# A Nanobody on a Helix-Turn-Helix Regulator: Substitutions at the Binding Surface

The target is a helix-turn-helix transcriptional regulator from Bacillus, possibly only one domain of the full protein. Proteins of this family typically bind DNA through a compact bundle of helices. The binder is a nanobody, a single antibody domain that meets its partner mainly through three loops, CDR1, CDR2 and CDR3.

Target sequence: MEEKSTSRLEDERRKKGLKLKDVAKDLGIVPQLLNAIEKNRRSVSSQLALKIANYYSKPVEYFFMATRFETRSSKNE

Starting nanobody sequence: DVQLQASGGGSVQAGGSLRLSCVASQNISSFNAMGWYRQVPGSQRERVALIIGKIPDYAGSVEGRFTISRDNAKNSIYLQMNNLKPEDSAVYYCRARGSREYWGQGTQVTVSS

Structure prediction before any mutation:
Amino acid sequence: MEEKSTSRLEDERRKKGLKLKDVAKDLGIVPQLLNAIEKNRRSVSSQLALKIANYYSKPVEYFFMATRFETRSSKNE
Amino acid sequence: DVQLQASGGGSVQAGGSLRLSCVASQNISSFNAMGWYRQVPGSQRERVALIIGKIPDYAGSVEGRFTISRDNAKNSIYLQMNNLKPEDSAVYYCRARGSREYWGQGTQVTVSS
Repeated sequence: MEEKSTSRLEDERRKKGLKLKDVAKDLGIVPQLLNAIEKNRRSVSSQLALKIANYYSKPVEYFFMATRFETRSSKNE
Repeated sequence: DVQLQASGGGSVQAGGSLRLSCVASQNISSFNAMGWYRQVPGSQRERVALIIGKIPDYAGSVEGRFTISRDNAKNSIYLQMNNLKPEDSAVYYCRARGSREYWGQGTQVTVSS
């Protein structure tokens, strides 16, 4: 049985009380793409990874693995 | 209760330059994103340039001609607009993302050929 986990990226957005659509607008991407990135369904370009990290004032490695810029999971899936 | 005051608009001939300024009533380091939108009558506001932390992000139509910058000590951002074209004519609005979306009053930029 798998437990649902959230990415560090989704957790940070929710902690700051920010809506998905508002963050996506600020990043210049569609909400569906941001959702897919937050759910680890899509990798992210280095440029977008840098924008996201700067948006939350965190280092890139807080959110993304170095080899593919996918957000880190809190458990092994 | 965040106030954004935009200034620096005016009239200029094509090829000219203008510098817009936006002063915030609070420390701008607290905003997730800050920057400039523009609007011509009858159209939606369009993004011109944002600064996200230290990362500038430009609309393609202005890239290479406009430069956004910030000065935390003055609680200000700036838009240096070079090589202006008639299609750059619009009301320019300063905008910030904090706890919610904040907008300043517009400043008119008019570029004549």

Residues are numbered sequentially along each chain, not by an antibody numbering scheme. Structures and changes in binding alike are the output of a computational model; none of them was observed in an experiment.

## The site before any substitution

The starting nanobody was modelled against a helical surface of the target rich in charge. In CDR1, N32 lay against the target's Y55 and its side chain hydrogen-bonded to that residue's backbone, while A33 rested on D26. In CDR2, I52 and I55 covered K51 and N54, with I52 also reaching Y55. The backbone of K54 hydrogen-bonded to N54, D57 formed a salt bridge with K51, and L50 touched D26.

CDR3 supplied most of the charge. R97 paired with the target's D22 and D26, R95 paired with D26 but sat near the like-charged K25, and E101 paired with K25. Each variant below was built on the current lead, the best design up to that point, and compared with it.

## A33G

Seemingly, the A33G variant's predicted affinity for the target was far lower than that of the current lead, which stayed unchanged. A33, in CDR1, had rested its small side chain on the target's D26. No reliable placement was obtained for the glycine variant, so its own contacts cannot be read. Glycine has no side chain beyond a hydrogen, and the loss of that small contact may have contributed.

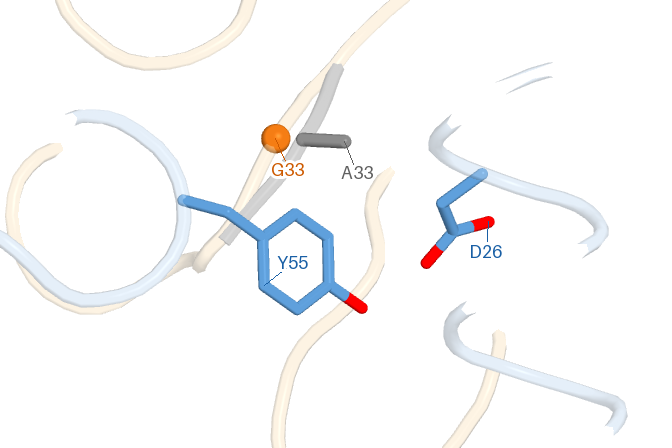
A33G laid onto the earlier design's pose, with the old side chain in gray, the new residue in orange and the target's D26 and Y55 in blue. Dashes in these pictures mark polar contacts in a single prediction; the text counts only contacts that most of the models share.

## L50M/I55V/D57R

The predicted outcome of L50M/I55V/D57R for engagement of the target was a large loss, and none of the three CDR2 substitutions was kept. Before them, L50 touched D26, I55 covered K51 and N54, and D57 paired with K51. The model gave no trustworthy pose afterwards. D57R placed a positive charge where a negative one had faced a lysine, a likely source of repulsion, but the three changes came together and their shares cannot be separated.

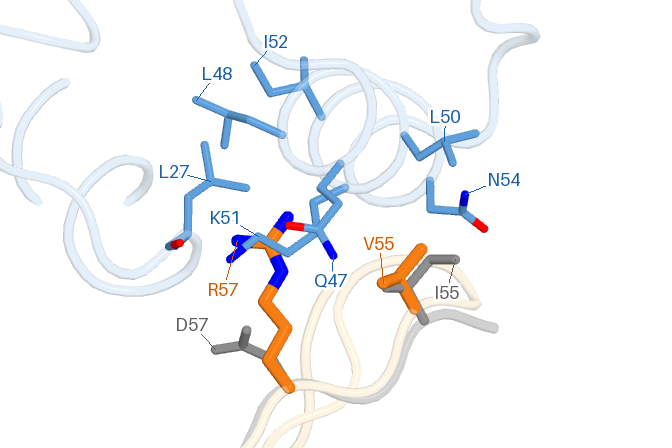
I55V and D57R laid onto the earlier design's pose, with the target's L27, Q47, L48, L50, K51, I52 and N54.

## P56L

The P56L variant showed better predicted binding and became the current lead. Residue 56, in CDR2, had no lasting contact with the target as proline and gained none as leucine. The differences appeared elsewhere: R95 now lay against the target's K25, while L50 lost its contact with D26. These shifts do not clearly explain the gain. An indirect effect on the CDR2 loop is possible, but the contacts do not show one.

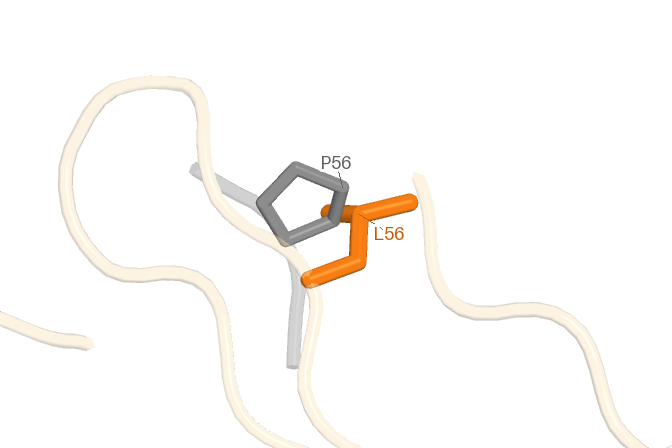
P56L in CDR2, where no target residue is close enough to be drawn.

## A33Q/I52F/R95D

Seemingly, the A33Q/I52F/R95D variant's predicted affinity was far lower than that of the current lead, which was retained. A33 had rested on D26, and I52 had covered L27, K51, N54 and Y55. R95 had paired with D26 while also lying against K25. The new side chains could not be positioned with confidence. R95D set a negative charge near the negative D26, which probably hurt, though the larger side chains at positions 33 and 52 may have done so too.

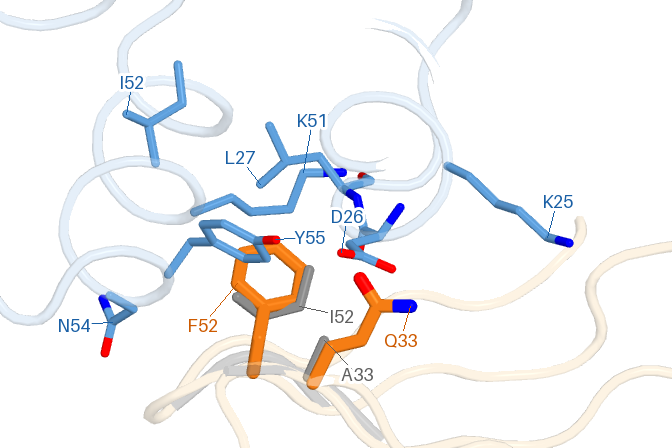
A33Q and I52F laid onto the earlier design's pose, with the target's K25, D26, L27, K51, I52, N54 and Y55.

## N32P

The predicted outcome of N32P for engagement of the target was an improvement, and P32 was carried forward alongside L56. In CDR1, N32 had both lain against Y55 and hydrogen-bonded to its backbone. Proline gave up the hydrogen bond but kept the contact with Y55; elsewhere, I52 no longer reached N54. The gain came despite fewer listed contacts. One inference is that a nonpolar side chain suits the aromatic face of Y55 better than the polar asparagine did.

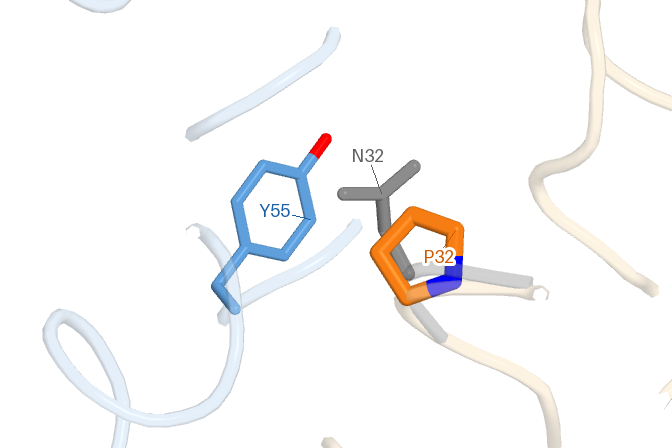
N32P in CDR1, with the target's Y55.

## S99N

The S99N variant showed essentially unchanged predicted binding, so the current lead kept its serine. S99, in CDR3, had no lasting contact with the target, and neither did the asparagine that replaced it. Asparagine is somewhat larger and also polar, but with nothing within steady reach it had little to act on. On this background, the contacts and the outcome agreed.

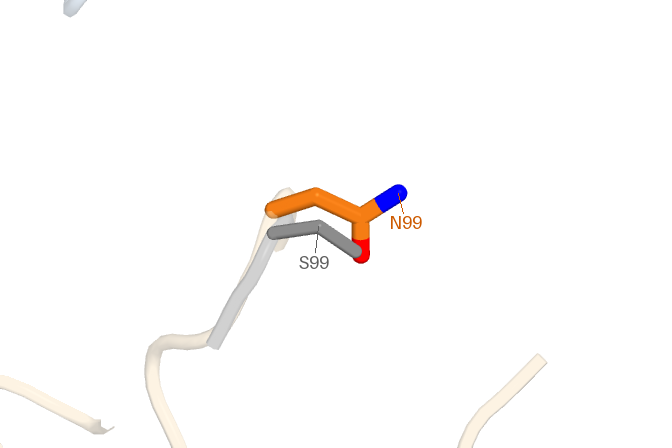
S99N in CDR3, where no target residue is close enough to be drawn.

## P32D/K54Y/R97N

Seemingly, the P32D/K54Y/R97N variant's predicted affinity was far lower than that of the current lead, and all three substitutions were dropped. P32 had lain against Y55, the backbone of K54 had hydrogen-bonded to N54, and R97 had paired with both D22 and D26. The model did not settle on a dependable pose for the variant. R97N removed the positive charge that faced two aspartates, a plausible major cost, but the other two changes may have shared in the loss.

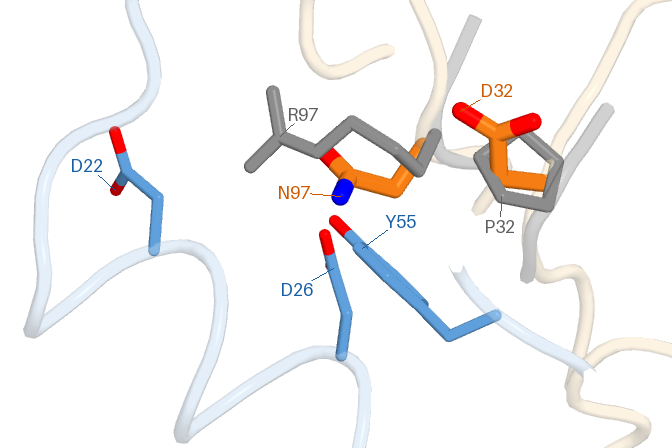
P32D and R97N laid onto the earlier design's pose, with the target's D22, D26 and Y55.

## G53S

The predicted outcome of G53S for engagement of the target was a loss, and glycine was kept. G53, in CDR2, had made only a marginal contact with N54. Serine did more there, lying against N54 and hydrogen-bonding to it, yet the neighbouring K54 lost its own backbone hydrogen bond to the same residue. The new bond seems to have come at the expense of the old one, so the local gain did not translate into a better interface.

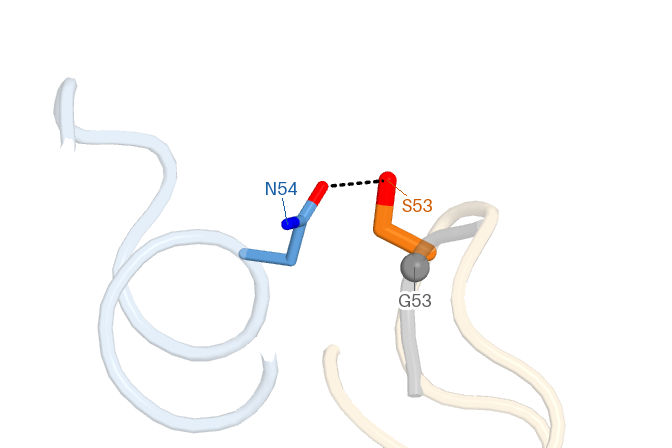
G53S in CDR2, with the target's N54.

## I52V/I55R/E101Y

The I52V/I55R/E101Y variant showed much poorer predicted binding, and the current lead stood. I52 had covered L27, K51 and Y55, and I55 had covered L50, K51 and N54. E101, in CDR3, had paired with K25. No firm set of new contacts emerged. I55R brought a positive charge towards K51, and E101Y removed the negative partner of K25; either could have weakened the interface, and the combination does not say which mattered more.

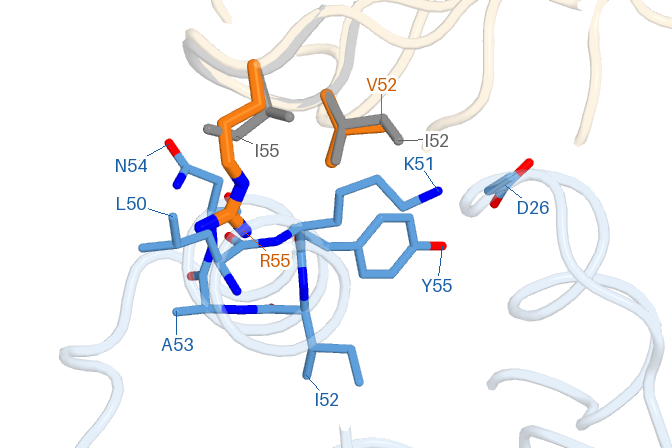
I52V and I55R laid onto the earlier design's pose, with the target's D26, L50, K51, I52, A53, N54 and Y55.

## P32Y/G53N/K54H

Seemingly, the P32Y/G53N/K54H variant's predicted affinity was far below that of the current lead, which was unchanged. P32 had lain against Y55, G53 had only brushed N54, and the backbone of K54 had hydrogen-bonded to N54. The variant's pose was too uncertain to show what replaced these contacts. All three new side chains were bulkier than, or different in character from, the old ones. Crowding is a possible cause, but it cannot be assigned to any one position.

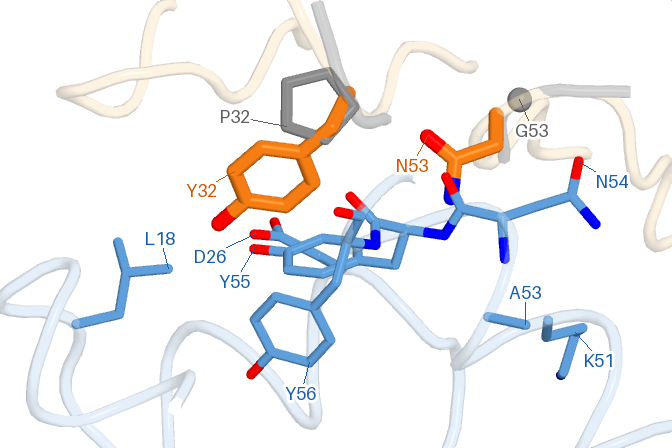
P32Y and G53N laid onto the earlier design's pose, with the target's L18, D26, K51, A53, N54, Y55 and Y56.

## P32I/I55Q/L56V

The predicted outcome of P32I/I55Q/L56V for engagement of the target was a large loss, and none of the changes was adopted. P32 had lain against Y55, and I55 against L50, K51 and N54, while L56 had no steady contact. The replacements could not be placed securely. I55Q put a polar side chain where a greasy one had met L50, which may have been unfavourable, but the changes at positions 32 and 56 leave the cause open.

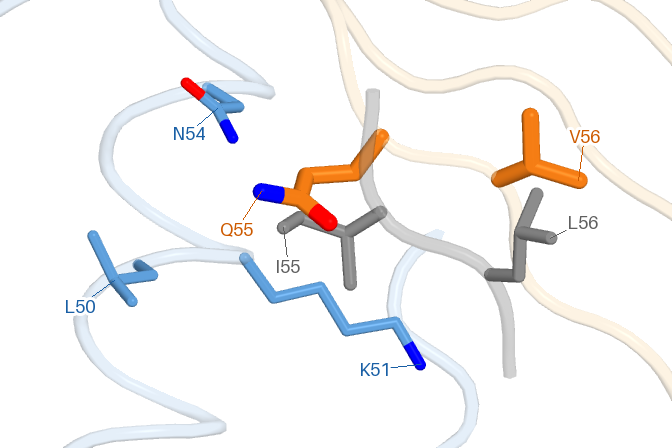
I55Q and L56V in CDR2, with the target's L50, K51 and N54.

## M34V

The M34V variant showed much poorer predicted binding, and methionine was retained. M34, in CDR1, had no lasting contact with the target, and V34 had none either. The listed change was at a distance: R97 lost its salt bridge with D22. That is a real cost for a charged interface, but the contacts do not show how a substitution at position 34 brought it about, or whether it accounts for the whole loss.

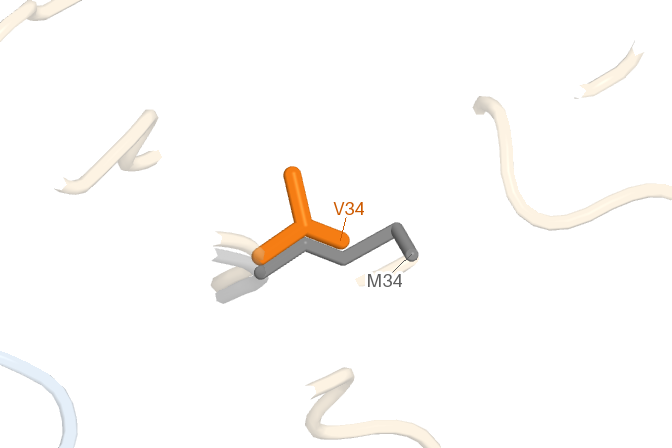
M34V in CDR1, where no target residue is close enough to be drawn.

## P32E

Seemingly, the P32E variant's predicted affinity was far lower than that of the current lead, so P32 stayed. The proline had lain against the target's Y55. With glutamate the model offered no convincing pose, and any new contact remains unknown. Glutamate is longer and negatively charged, and a charged group is probably a poor exchange for a compact nonpolar one beside an aromatic residue. Here the substitution stood alone, so the predicted loss belongs to it.

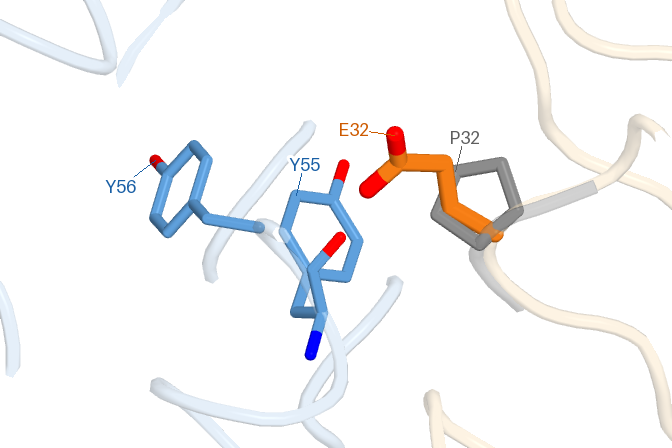
P32E laid onto the earlier design's pose, with the target's Y55 and Y56.

## I52L

The predicted outcome of I52L for engagement of the target was a large loss, and isoleucine was kept. I52, in CDR2, had covered L27, K51 and Y55. Leucine remained near those residues, and near D26 and N54, but made only faint contact with any of them. The two side chains have the same size and are equally nonpolar; they differ in where they branch. The likely inference is that this spot depends on shape as well as greasiness.

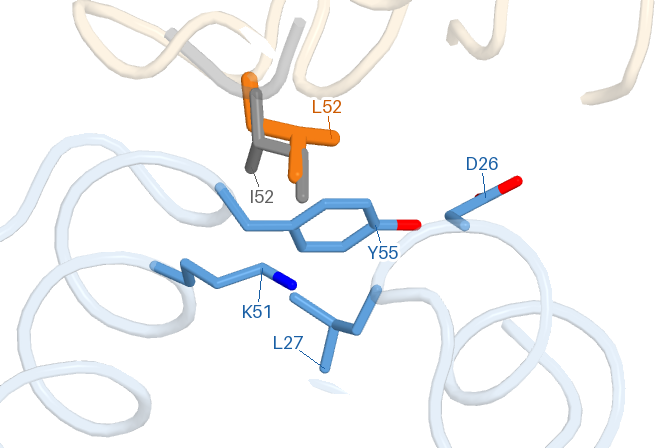
I52L in CDR2, with the target's D26, L27, K51 and Y55.

## R95G

The R95G variant showed poorer predicted binding, and arginine was retained. R95, in CDR3, had paired with D26 while lying against K25, a lysine of like charge. Glycine removed both the favourable and the awkward contact. L50 regained D26, I52 exchanged L27 for N54, and R97 reached L18, yet these gains did not make up the difference. The salt bridge with D26 was probably worth more than relief from K25.

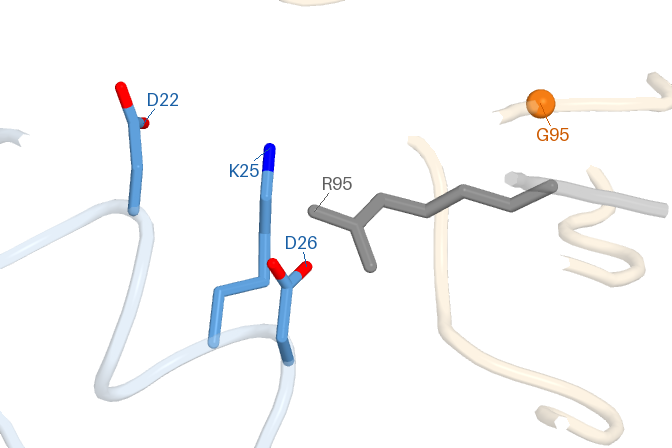
R95G in CDR3, with the target's D22, K25 and D26.

## I52P/L56Y/D57E

Seemingly, the I52P/L56Y/D57E variant's predicted affinity was far lower than that of the current lead, which held its place. I52 had covered L27, K51 and Y55, D57 had paired with K51, and L56 had no steady contact. The new contacts could not be resolved. D57E kept the negative charge, so loss of charge cannot be the reason at that position. Replacing I52 with the differently shaped proline is a plausible contributor, but not an isolated one.

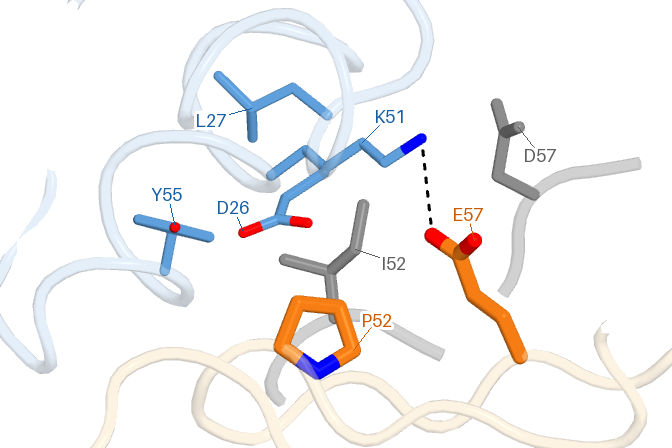
I52P and D57E in CDR2, with the target's D26, L27, K51 and Y55.

## K54E/S99N/R100P

The predicted outcome of K54E/S99N/R100P for engagement of the target was an improvement, and all three substitutions entered the current lead. The backbone of residue 54 still hydrogen-bonded to N54. The side chain of N99 now hydrogen-bonded to the backbone of G17, while residue 100 had no steady contact before or after. R97 also reached L18, I52 exchanged L27 for N54, A33 lost a contact with Y55, and R95 no longer sat unfavourably close to K25. S99N alone had changed nothing, so the benefit probably needed at least one of its companions.

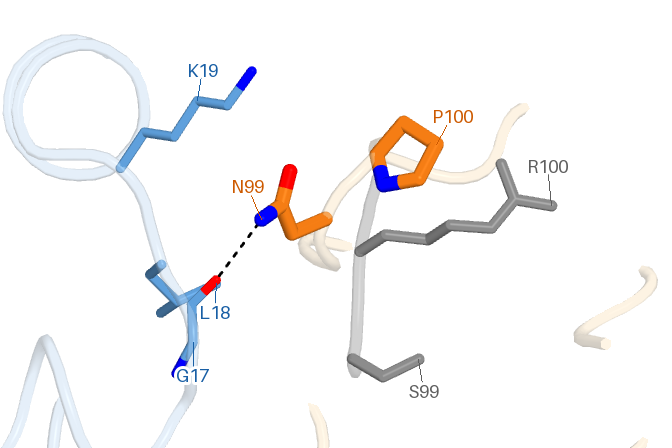
S99N and R100P, with the old binder laid onto the new pose and the target's G17, L18 and K19.

## P32S

The P32S variant showed poorer predicted binding, and proline was kept. Serine still lay against Y55, and its side chain hydrogen-bonded to that residue's backbone, much as N32 had done at the start. R97 gained contact with D26 but lost L18. Two polar residues have thus made this hydrogen bond, and both were predicted to be weaker than proline. The bond apparently does not repay what is lost with the nonpolar side chain.

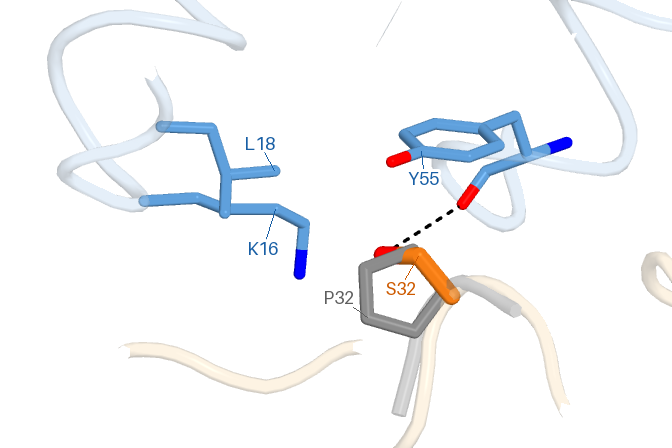
P32S in CDR1, with the target's K16, L18 and Y55.

## The resulting nanobody

The best design overall was the lead formed by K54E/S99N/R100P on top of P56L and N32P. Its predicted binding was far better than that of the starting nanobody, and its modelled interface was a confident one.

Final nanobody sequence: DVQLQASGGGSVQAGGSLRLSCVASQNISSFPAMGWYRQVPGSQRERVALIIGEILDYAGSVEGRFTISRDNAKNSIYLQMNNLKPEDSAVYYCRARGNPEYWGQGTQVTVSS

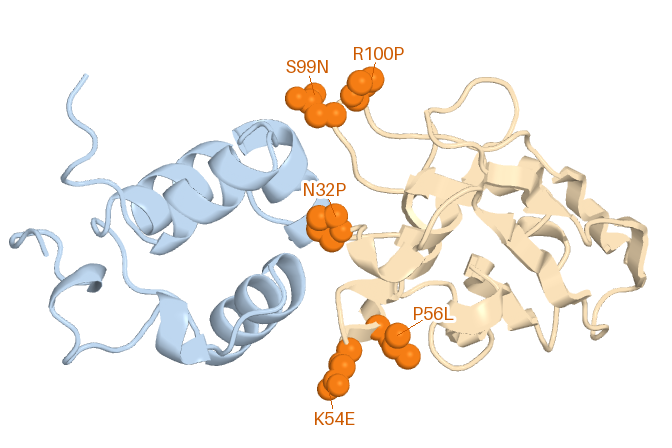
The whole final complex, with the target in pale blue, the binder in pale orange and the side chains that differ from the start as orange spheres.

## What this target wants from a binder

The predictions favor a binder that matches the target's charges around a compact nonpolar patch. In CDR3, positive side chains should face D22 and D26: R97 paired with both, and replacing R95 with glycine weakened predicted binding. Negative side chains suit the lysines, with E101 facing K25 and D57 facing K51, although changes at 97, 101 and 57 were tried only in combination.

In CDR2, position 52 calls for isoleucine; even leucine was predicted to be much worse. I55 covers L50, K51 and N54, and a nonpolar side chain looks sensible there, though no substitution at 55 was tested alone. G53 is best left small, since serine's extra hydrogen bond did not help. Leucine at 56 was favored without touching the target.

In CDR1, proline at 32 was favored against Y55 over asparagine, serine and glutamate. A33 and M34 should be left alone, because a single substitution at either was predicted to be very costly. Glutamate at 54, asparagine at 99 and proline at 100 are best treated as a set, as only their combination was predicted to help.

The broader lesson is to avoid reversing charges that already pair, and not to judge a substitution by its count of hydrogen bonds. A new bond can displace an old one, and a residue that touches nothing can still matter.